Target, the SH3 domain-binding glutamic acid-rich-like protein of teleost fish: MVIRVYIASSTPSVAVKKHQQDVVGFLEANQISFQEVDITMLEEQRLWMNQNIPQERRPKRGNPLPPQIFNENHYCGAYEDFFQAKEDNSVLAFLGLGSQSSGKSECQDTWDAESAAL

Starting design, a minibinder of 87 residues: SSIADLRESLRLFKEIIKKMMRKVKKDPSDETVEKGLSLFRFMLSPLTEDELEINEKYLDKLIKEVEDPILRDFLIKLRAALRKHRQ

The two are predicted to dock like this:
Amino acid sequence: MVIRVYIASSTPSVAVKKHQQDVVGFLEANQISFQEVDITMLEEQRLWMNQNIPQERRPKRGNPLPPQIFNENHYCGAYEDFFQAKEDNSVLAFLGLGSQSSGKSECQDTWDAESAAL
Amino acid sequence: SSIADLRESLRLFKEIIKKMMRKVKKDPSDETVEKGLSLFRFMLSPLTEDELEINEKYLDKLIKEVEDPILRDFLIKLRAALRKHRQ
């Protein structure tokens, strides 16, 4: 399973830059494997991102803003969703990683950088 | 957004415009210009109205200062896209 974070490497938006840094920095600090997908340079990647966000989760007006987080083809959420998951200590569940435990015990750290099969 | 955020947005905007101008100067083909416009429209999406206004004022100033007619024409196209986005 591959976590992909869609980001804009070139943006005049301070808010977008900060949000992208918060997501990427958290994943790196917790040793969660992921790929960055830069939508600044590649229109095809930007179109794919826009097409694969569920209609009901798109903003009412304008385009979906980076960062956008996917697990393969499954939409995890945007910055606000990630922030809420971080506040709830549920980032692994938010990424769809915590649900693949071996089924032996519920005694495990949520969203820790465990080596669950990706 | 705060005054500091507006100044930083403008700083970032200037850097991006200068990079786009360098690409157009190196290769002024229609393809290069259209790729720059596509990128520019994407960049406008997250900006607040205050950020759009200050960045448009920068484009107005730059259009007056640039001597290269190819670069000026490109900047006029960028300004038109920004104005359309603000409507």

The site spans target loop residues A8, S10 to S13, I39, T40, N63 and L65, and helix residues V14, V16, K17, E43 and R46. The binder meets it with helices 1 and 2 and the loop after helix 2. All structures and binding outcomes here come from computation, not experiment. Each mutant is made from and compared with the baseline, the best design so far.

## Mutant 1: S38N/E65S

Problem: What do S38N/E65S, in helices 2 and 3, do to binding?

Solution: The pair is predicted to be harmless, and the starting design remains the baseline. Binder S38 hydrogen bonds to target R46, whereas N38 only grazes target E43 and R46, so that bond seems dispensable. Position 65 has no lasting contact with either side chain.

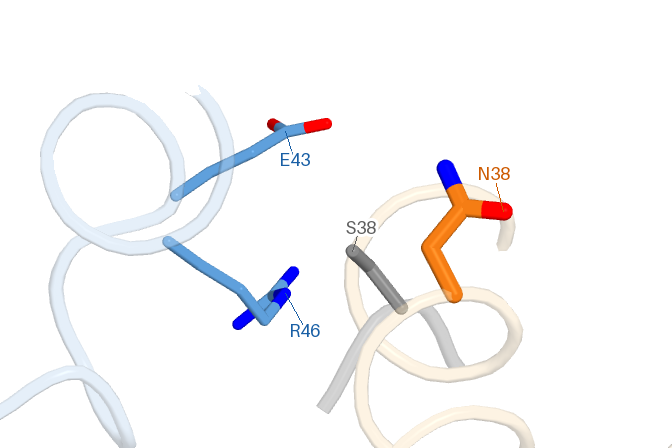
S38N is shown with the old side chain in gray, the new in orange, and target E43 and R46 in blue. Only one of the repeated predictions is pictured each time, with dashes for its possible hydrogen bonds; the text goes by what most predictions agree on, which may be fewer bonds.

## Mutant 2: P46Y

Problem: How does the loop after helix 2 respond to P46Y?

Solution: The mutant is predicted to bind more weakly. Binder P46 rests against target S13, V16 and L65. Tyrosine keeps these partners, reaches target P66 and adds a backbone hydrogen bond to S13, while binder S38 loses its bond. Proline's compact, rigid ring may matter more than the added contacts.

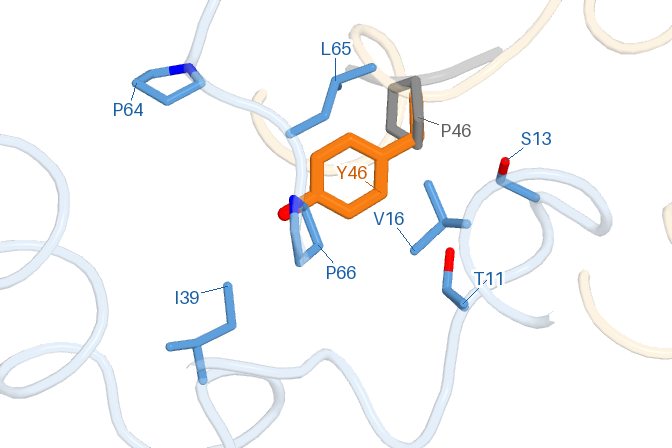
P46Y is shown among target residues including S13, V16, L65 and P66.

## Mutant 3: D5I/P46K

Problem: What follows from D5I/P46K, which removes a charge from helix 1 and adds one to the loop?

Solution: Predicted affinity decreases sharply, and the binder can no longer be placed reliably. Binder D5 only skims target V14 in the baseline, while P46 lies against the nonpolar target V16 and L65. A charged lysine there is the likelier cause, though the replacements are not separated.

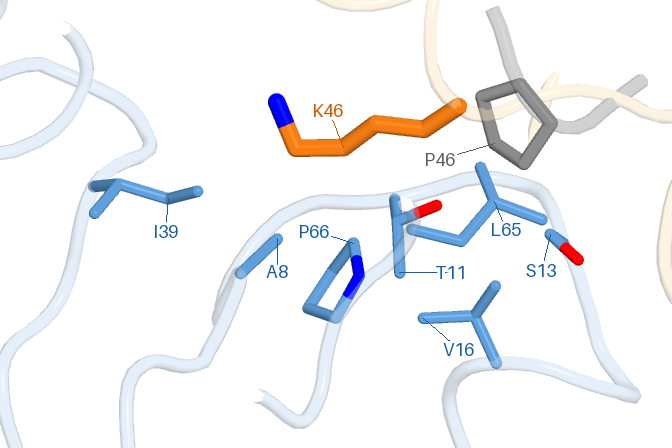
P46K is shown with target residues including S13, V16 and L65.

## Mutant 4: E8L/S9L/I16N

Problem: How does helix 1 fare with E8L/S9L/I16N?

Solution: The set is predicted to be very harmful, leaving no dependable bound structure. In the baseline, binder E8 leans on target V14, binder S9 hydrogen bonds to the backbone of target P12, and binder I16 covers target S10 to P12. Leucine may crowd position 9 and asparagine may be too polar for position 16, but no one replacement can be blamed.

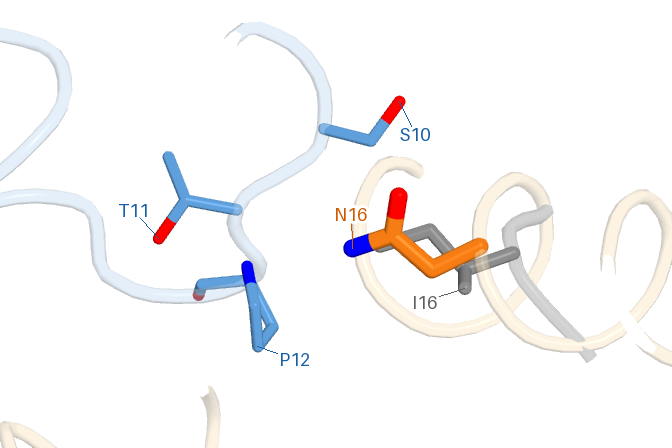
I16N is shown beside target S10, T11 and P12.

## Mutant 5: L47Q

Problem: What is the effect of L47Q, a polar replacement in the loop?

Solution: It is predicted to be harmful. Binder L47 touches target P12 and S13, and glutamine keeps only the P12 contact. An amide is probably a poorer cover for the proline ring than leucine's branched hydrocarbon.

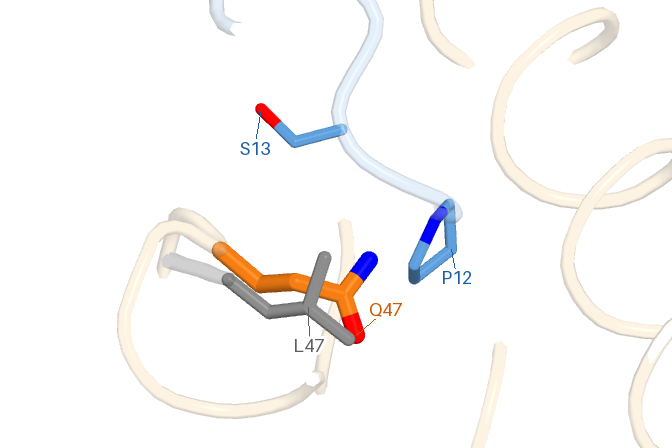
L47Q is shown beside target P12 and S13.

## Mutant 6: F13M/S45Y

Problem: Does F13M/S45Y, in helices 1 and 2, shift binding?

Solution: Predicted affinity is about unchanged, so the baseline stays. Methionine meets target P12 as binder F13 does, suggesting that an aromatic ring is not essential. Binder S45 lightly brushes target N63 and L65. Tyrosine lies against target G62 and N63 and hydrogen bonds to N63, with no net gain for the pair.

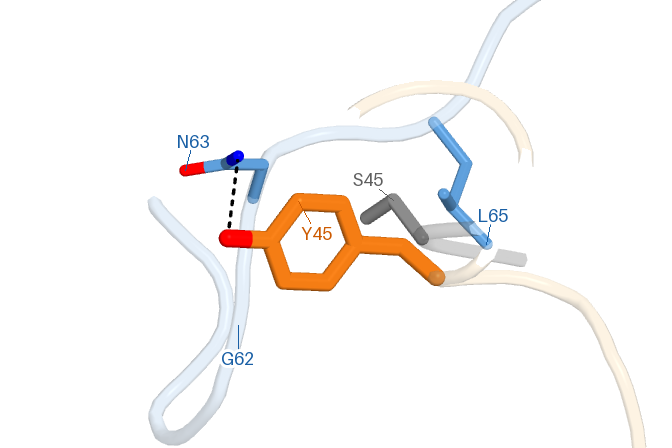
S45Y is shown with target G62, N63 and L65.

## Mutant 7: D5I/E8Q/L47H

Problem: What happens with D5I/E8Q/L47H, which alters helix 1 and the loop?

Solution: The mutant is predicted to bind far more weakly, and its position on the target is uncertain. Helix 1 loses acidic side chains near target V14, and a polar ring replaces the leucine against target P12 and S13. Harm from histidine would agree with L47Q, although the other replacements may contribute.

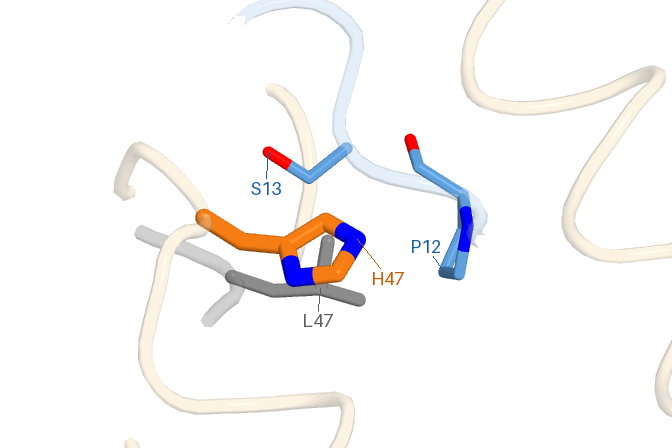
L47H is shown next to target P12 and S13.

## Mutant 8: F13R/F42Q

Problem: How does F13R/F42Q, replacing phenylalanines in helices 1 and 2, compare with the baseline?

Solution: Predicted affinity decreases greatly, and no trustworthy complex emerges. In the baseline, binder F13 sits on target P12, and binder F42 on target I39 and R46. Polar replacements probably strip hydrophobic packing from both patches, in unknown shares.

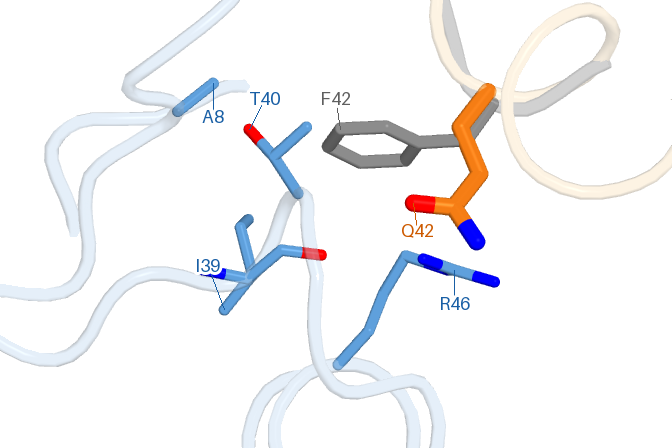
F42Q is shown laid onto the earlier design's pose, with target A8, I39, T40 and R46.

## Mutant 9: D5L

Problem: What does D5L do near the start of helix 1?

Solution: It is predicted to be harmless, and is not kept. Leucine, like aspartate, makes only glancing contact with target V14. The position seems too peripheral for a hydrophobic side chain to bury much surface.

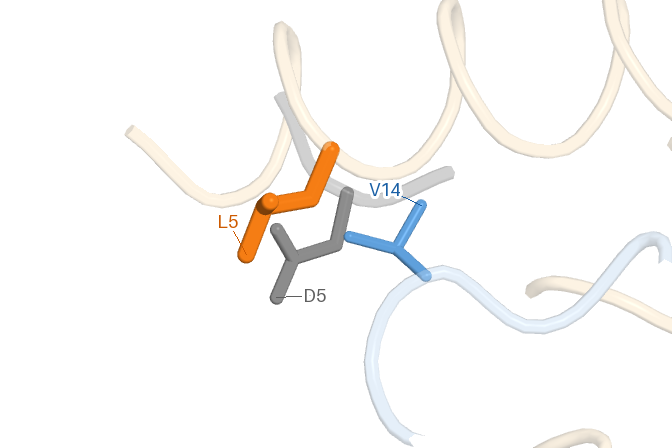
D5L is shown with target V14.

## Mutant 10: S38V/F42D/L47A

Problem: What comes of S38V/F42D/L47A, across helix 2 and the loop?

Solution: The combination is predicted to be very harmful, with no well-defined binding arrangement. Valine cannot make serine's hydrogen bond to target R46, aspartate puts a charge where phenylalanine covers target I39, and alanine has less reach toward target P12 and S13. Since mutant 1 tolerates losing the bond, the latter two replacements are the stronger suspects.

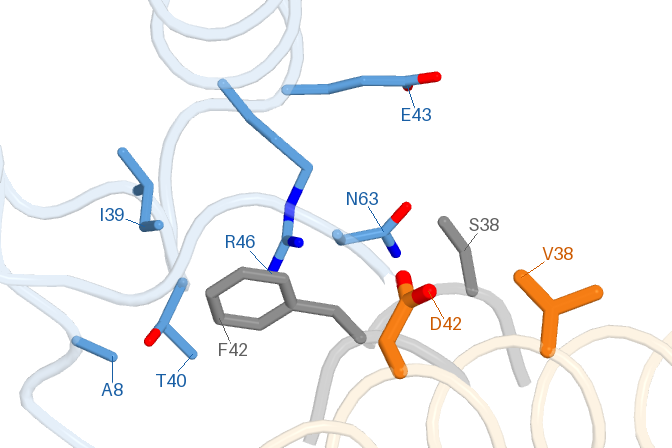
F42D and S38V are shown with target residues including I39, T40, E43 and R46.

## Mutant 11: S38N/P46F

Problem: How does S38N/P46F, which brings a nonpolar aromatic ring into the loop, perform?

Solution: The mutant is predicted to bind more weakly. Binder N38 makes no lasting contact. Binder F46 keeps proline's contacts with target V16 and L65, adds target A8, T11 and P66, and forms a backbone hydrogen bond to target S13. As S38N is tolerated in mutant 1, losing the proline is the probable cause, echoing P46Y.

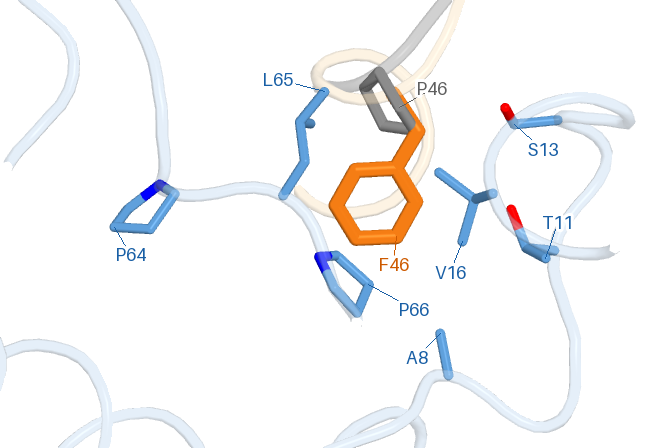
P46F is shown among target residues including A8, T11, S13, V16, L65 and P66.

## Mutant 12: A4P

Problem: What does A4P, a proline early in helix 1, do?

Solution: Predicted affinity holds about level, and the baseline stays. Neither residue engages the target, and a helix's first turn often accepts proline. The bond from binder S38 to target R46 disappears, again at no evident cost.

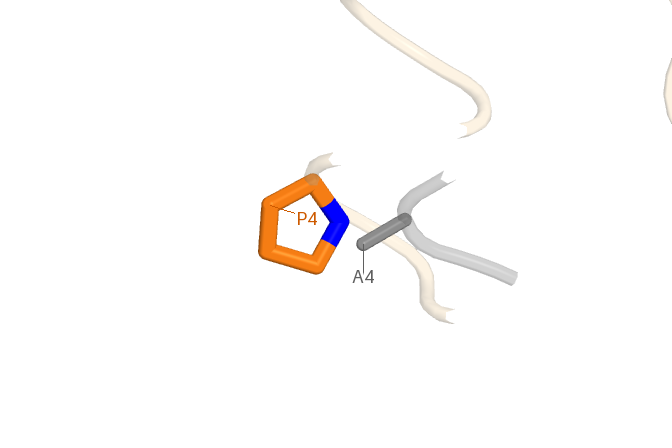
A4P is shown with no target residue near enough to draw.

## Mutant 13: I16W/L39Q/S45G

Problem: How do helices 1 and 2 respond to I16W/L39Q/S45G?

Solution: The set is predicted to be harmful. Binder I16 covers target S10, T11 and P12, but tryptophan merely grazes S10. Binder Q39 keeps leucine's contact with target T40 and adds a hydrogen bond to its backbone, while binder G45 only brushes target L65. Lost packing at position 16 is a plausible cause, though glycine may also loosen helix 2.

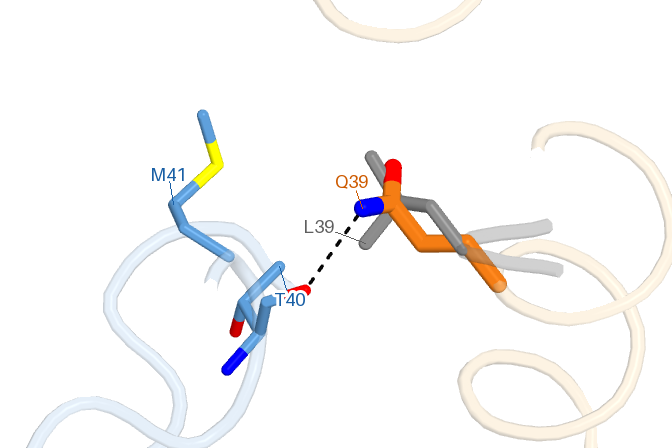
L39Q is shown beside target T40 and M41.

## Mutant 14: L12M/M43I

Problem: What results from L12M/M43I, two hydrophobic exchanges in helices 1 and 2?

Solution: The mutant is predicted to bind more tightly and becomes the baseline. Binder L12 touches target P12, and methionine extends to target V14 and K17 as well. Binder I43 stays on target P12, as M43 does. Elsewhere, binder E51 gains a hydrogen bond to the backbone of target V14, and binder S38 loses its bond. Either replacement, or both, could supply the gain.

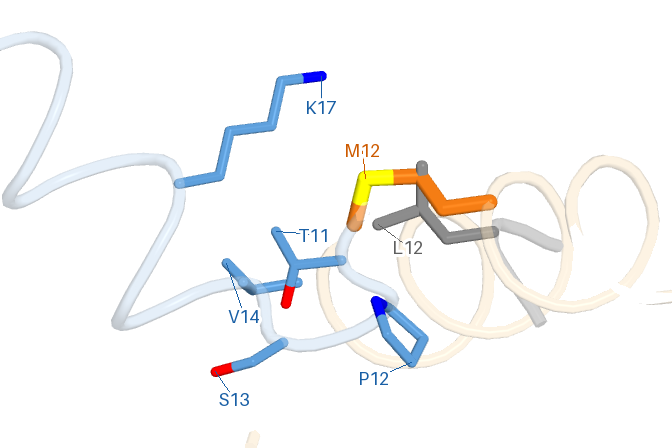
L12M is shown with target residues including P12, V14 and K17.

## Mutant 15: S45D

Problem: With L12M/M43I in place, what does S45D do at the end of helix 2?

Solution: It is predicted to be helpful and is carried forward. Binder S45 scarcely reaches target L65, whereas aspartate hydrogen bonds to target N63. A short carboxylate probably suits that amide. Tyrosine also bonds to N63 in mutant 6 without a net gain, so geometry, charge or the accompanying replacements may matter too.

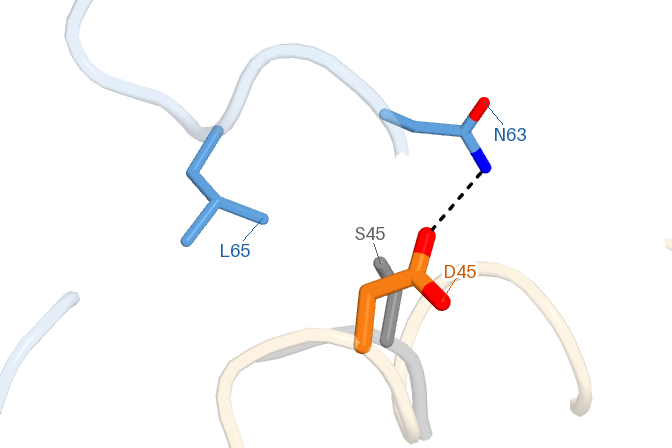
S45D is shown with target N63 and L65.

## Mutant 16: S9G/M12L/E65S

Problem: What is the effect of S9G/M12L/E65S, in helices 1 and 3?

Solution: Predicted affinity increases, and all three replacements enter the baseline. The contacts do not explain it. Binder G9 lacks serine's hydrogen bond to target P12 and only skims P12 and V14. Binder L12 keeps target P12 but gives up methionine's contacts with T11, V14 and K17. Binder D5 and I16 lose their packing against target V14 and S10 respectively, and binder E8 loses a salt bridge to target K17. Position 65 still has no stable contact.

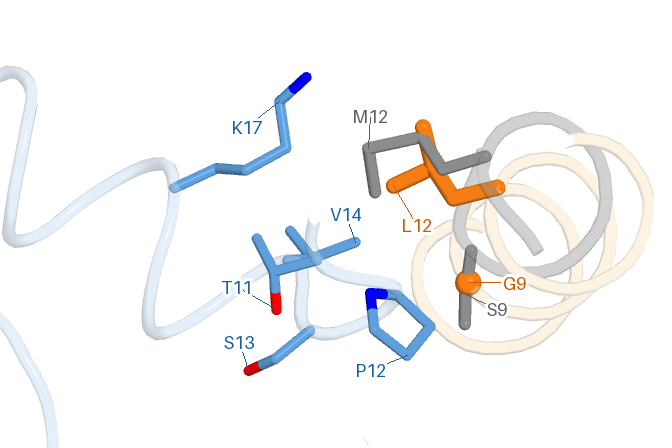
M12L and S9G are shown with target residues including T11, P12, V14 and K17.

## Mutant 17: G9S

Problem: What happens when G9S alone returns serine to helix 1?

Solution: The mutant is predicted to bind more weakly, so glycine stays. Serine restores the hydrogen bond to the backbone of target P12, and binder I16 regains target S10, yet the outcome favors glycine. S9G therefore probably contributes to the previous gain. Having no side chain may let the helix settle more comfortably against the target loop.

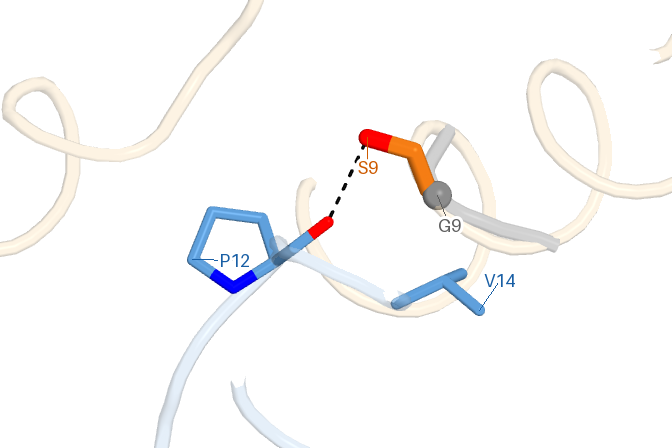
G9S is shown beside target P12 and V14.

## What the target wants

The best design is mutant 16, which carries S9G/M43I/S45D/E65S relative to the start and is predicted to bind far more tightly than it.

Its sequence: SSIADLREGLRLFKEIIKKMMRKVKKDPSDETVEKGLSLFRFILDPLTEDELEINEKYLDKLIKSVEDPILRDFLIKLRAALRKHRQ

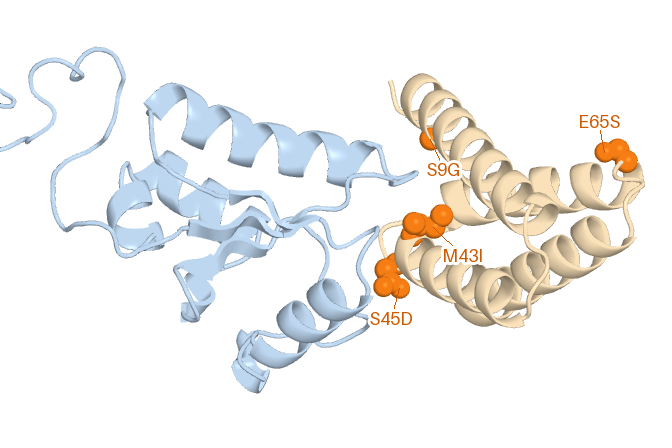
The final complex is shown with the target in pale blue, the binder in pale orange and the side chains that differ from the start as orange spheres.

The predictions favor a hydrophobic cradle for target P12, built from binder L12, F13, I16, I43 and L47, with glycine nearby at position 9 and E8 against target V14. Methionine appears acceptable at positions 12 and 13. On helix 2, the favored design sets binder L39 against target T40 and binder F42 against target A8, I39, T40 and R46. Aspartate is preferred at binder position 45, bonding to target N63, and proline at 46, against target S13, V16 and L65.

The predictions disfavor aromatic residues at binder position 46, glutamine at 47 and serine in place of G9. Combined replacements also warn, less directly, against lysine at 46, polar side chains at 13, 16 and 42, and bulk at 9 and 16. Positions 4, 5, 38 and 65 appear tolerant. Extra contacts or hydrogen bonds do not by themselves raise predicted affinity, which seems to depend more on how well each side chain fits.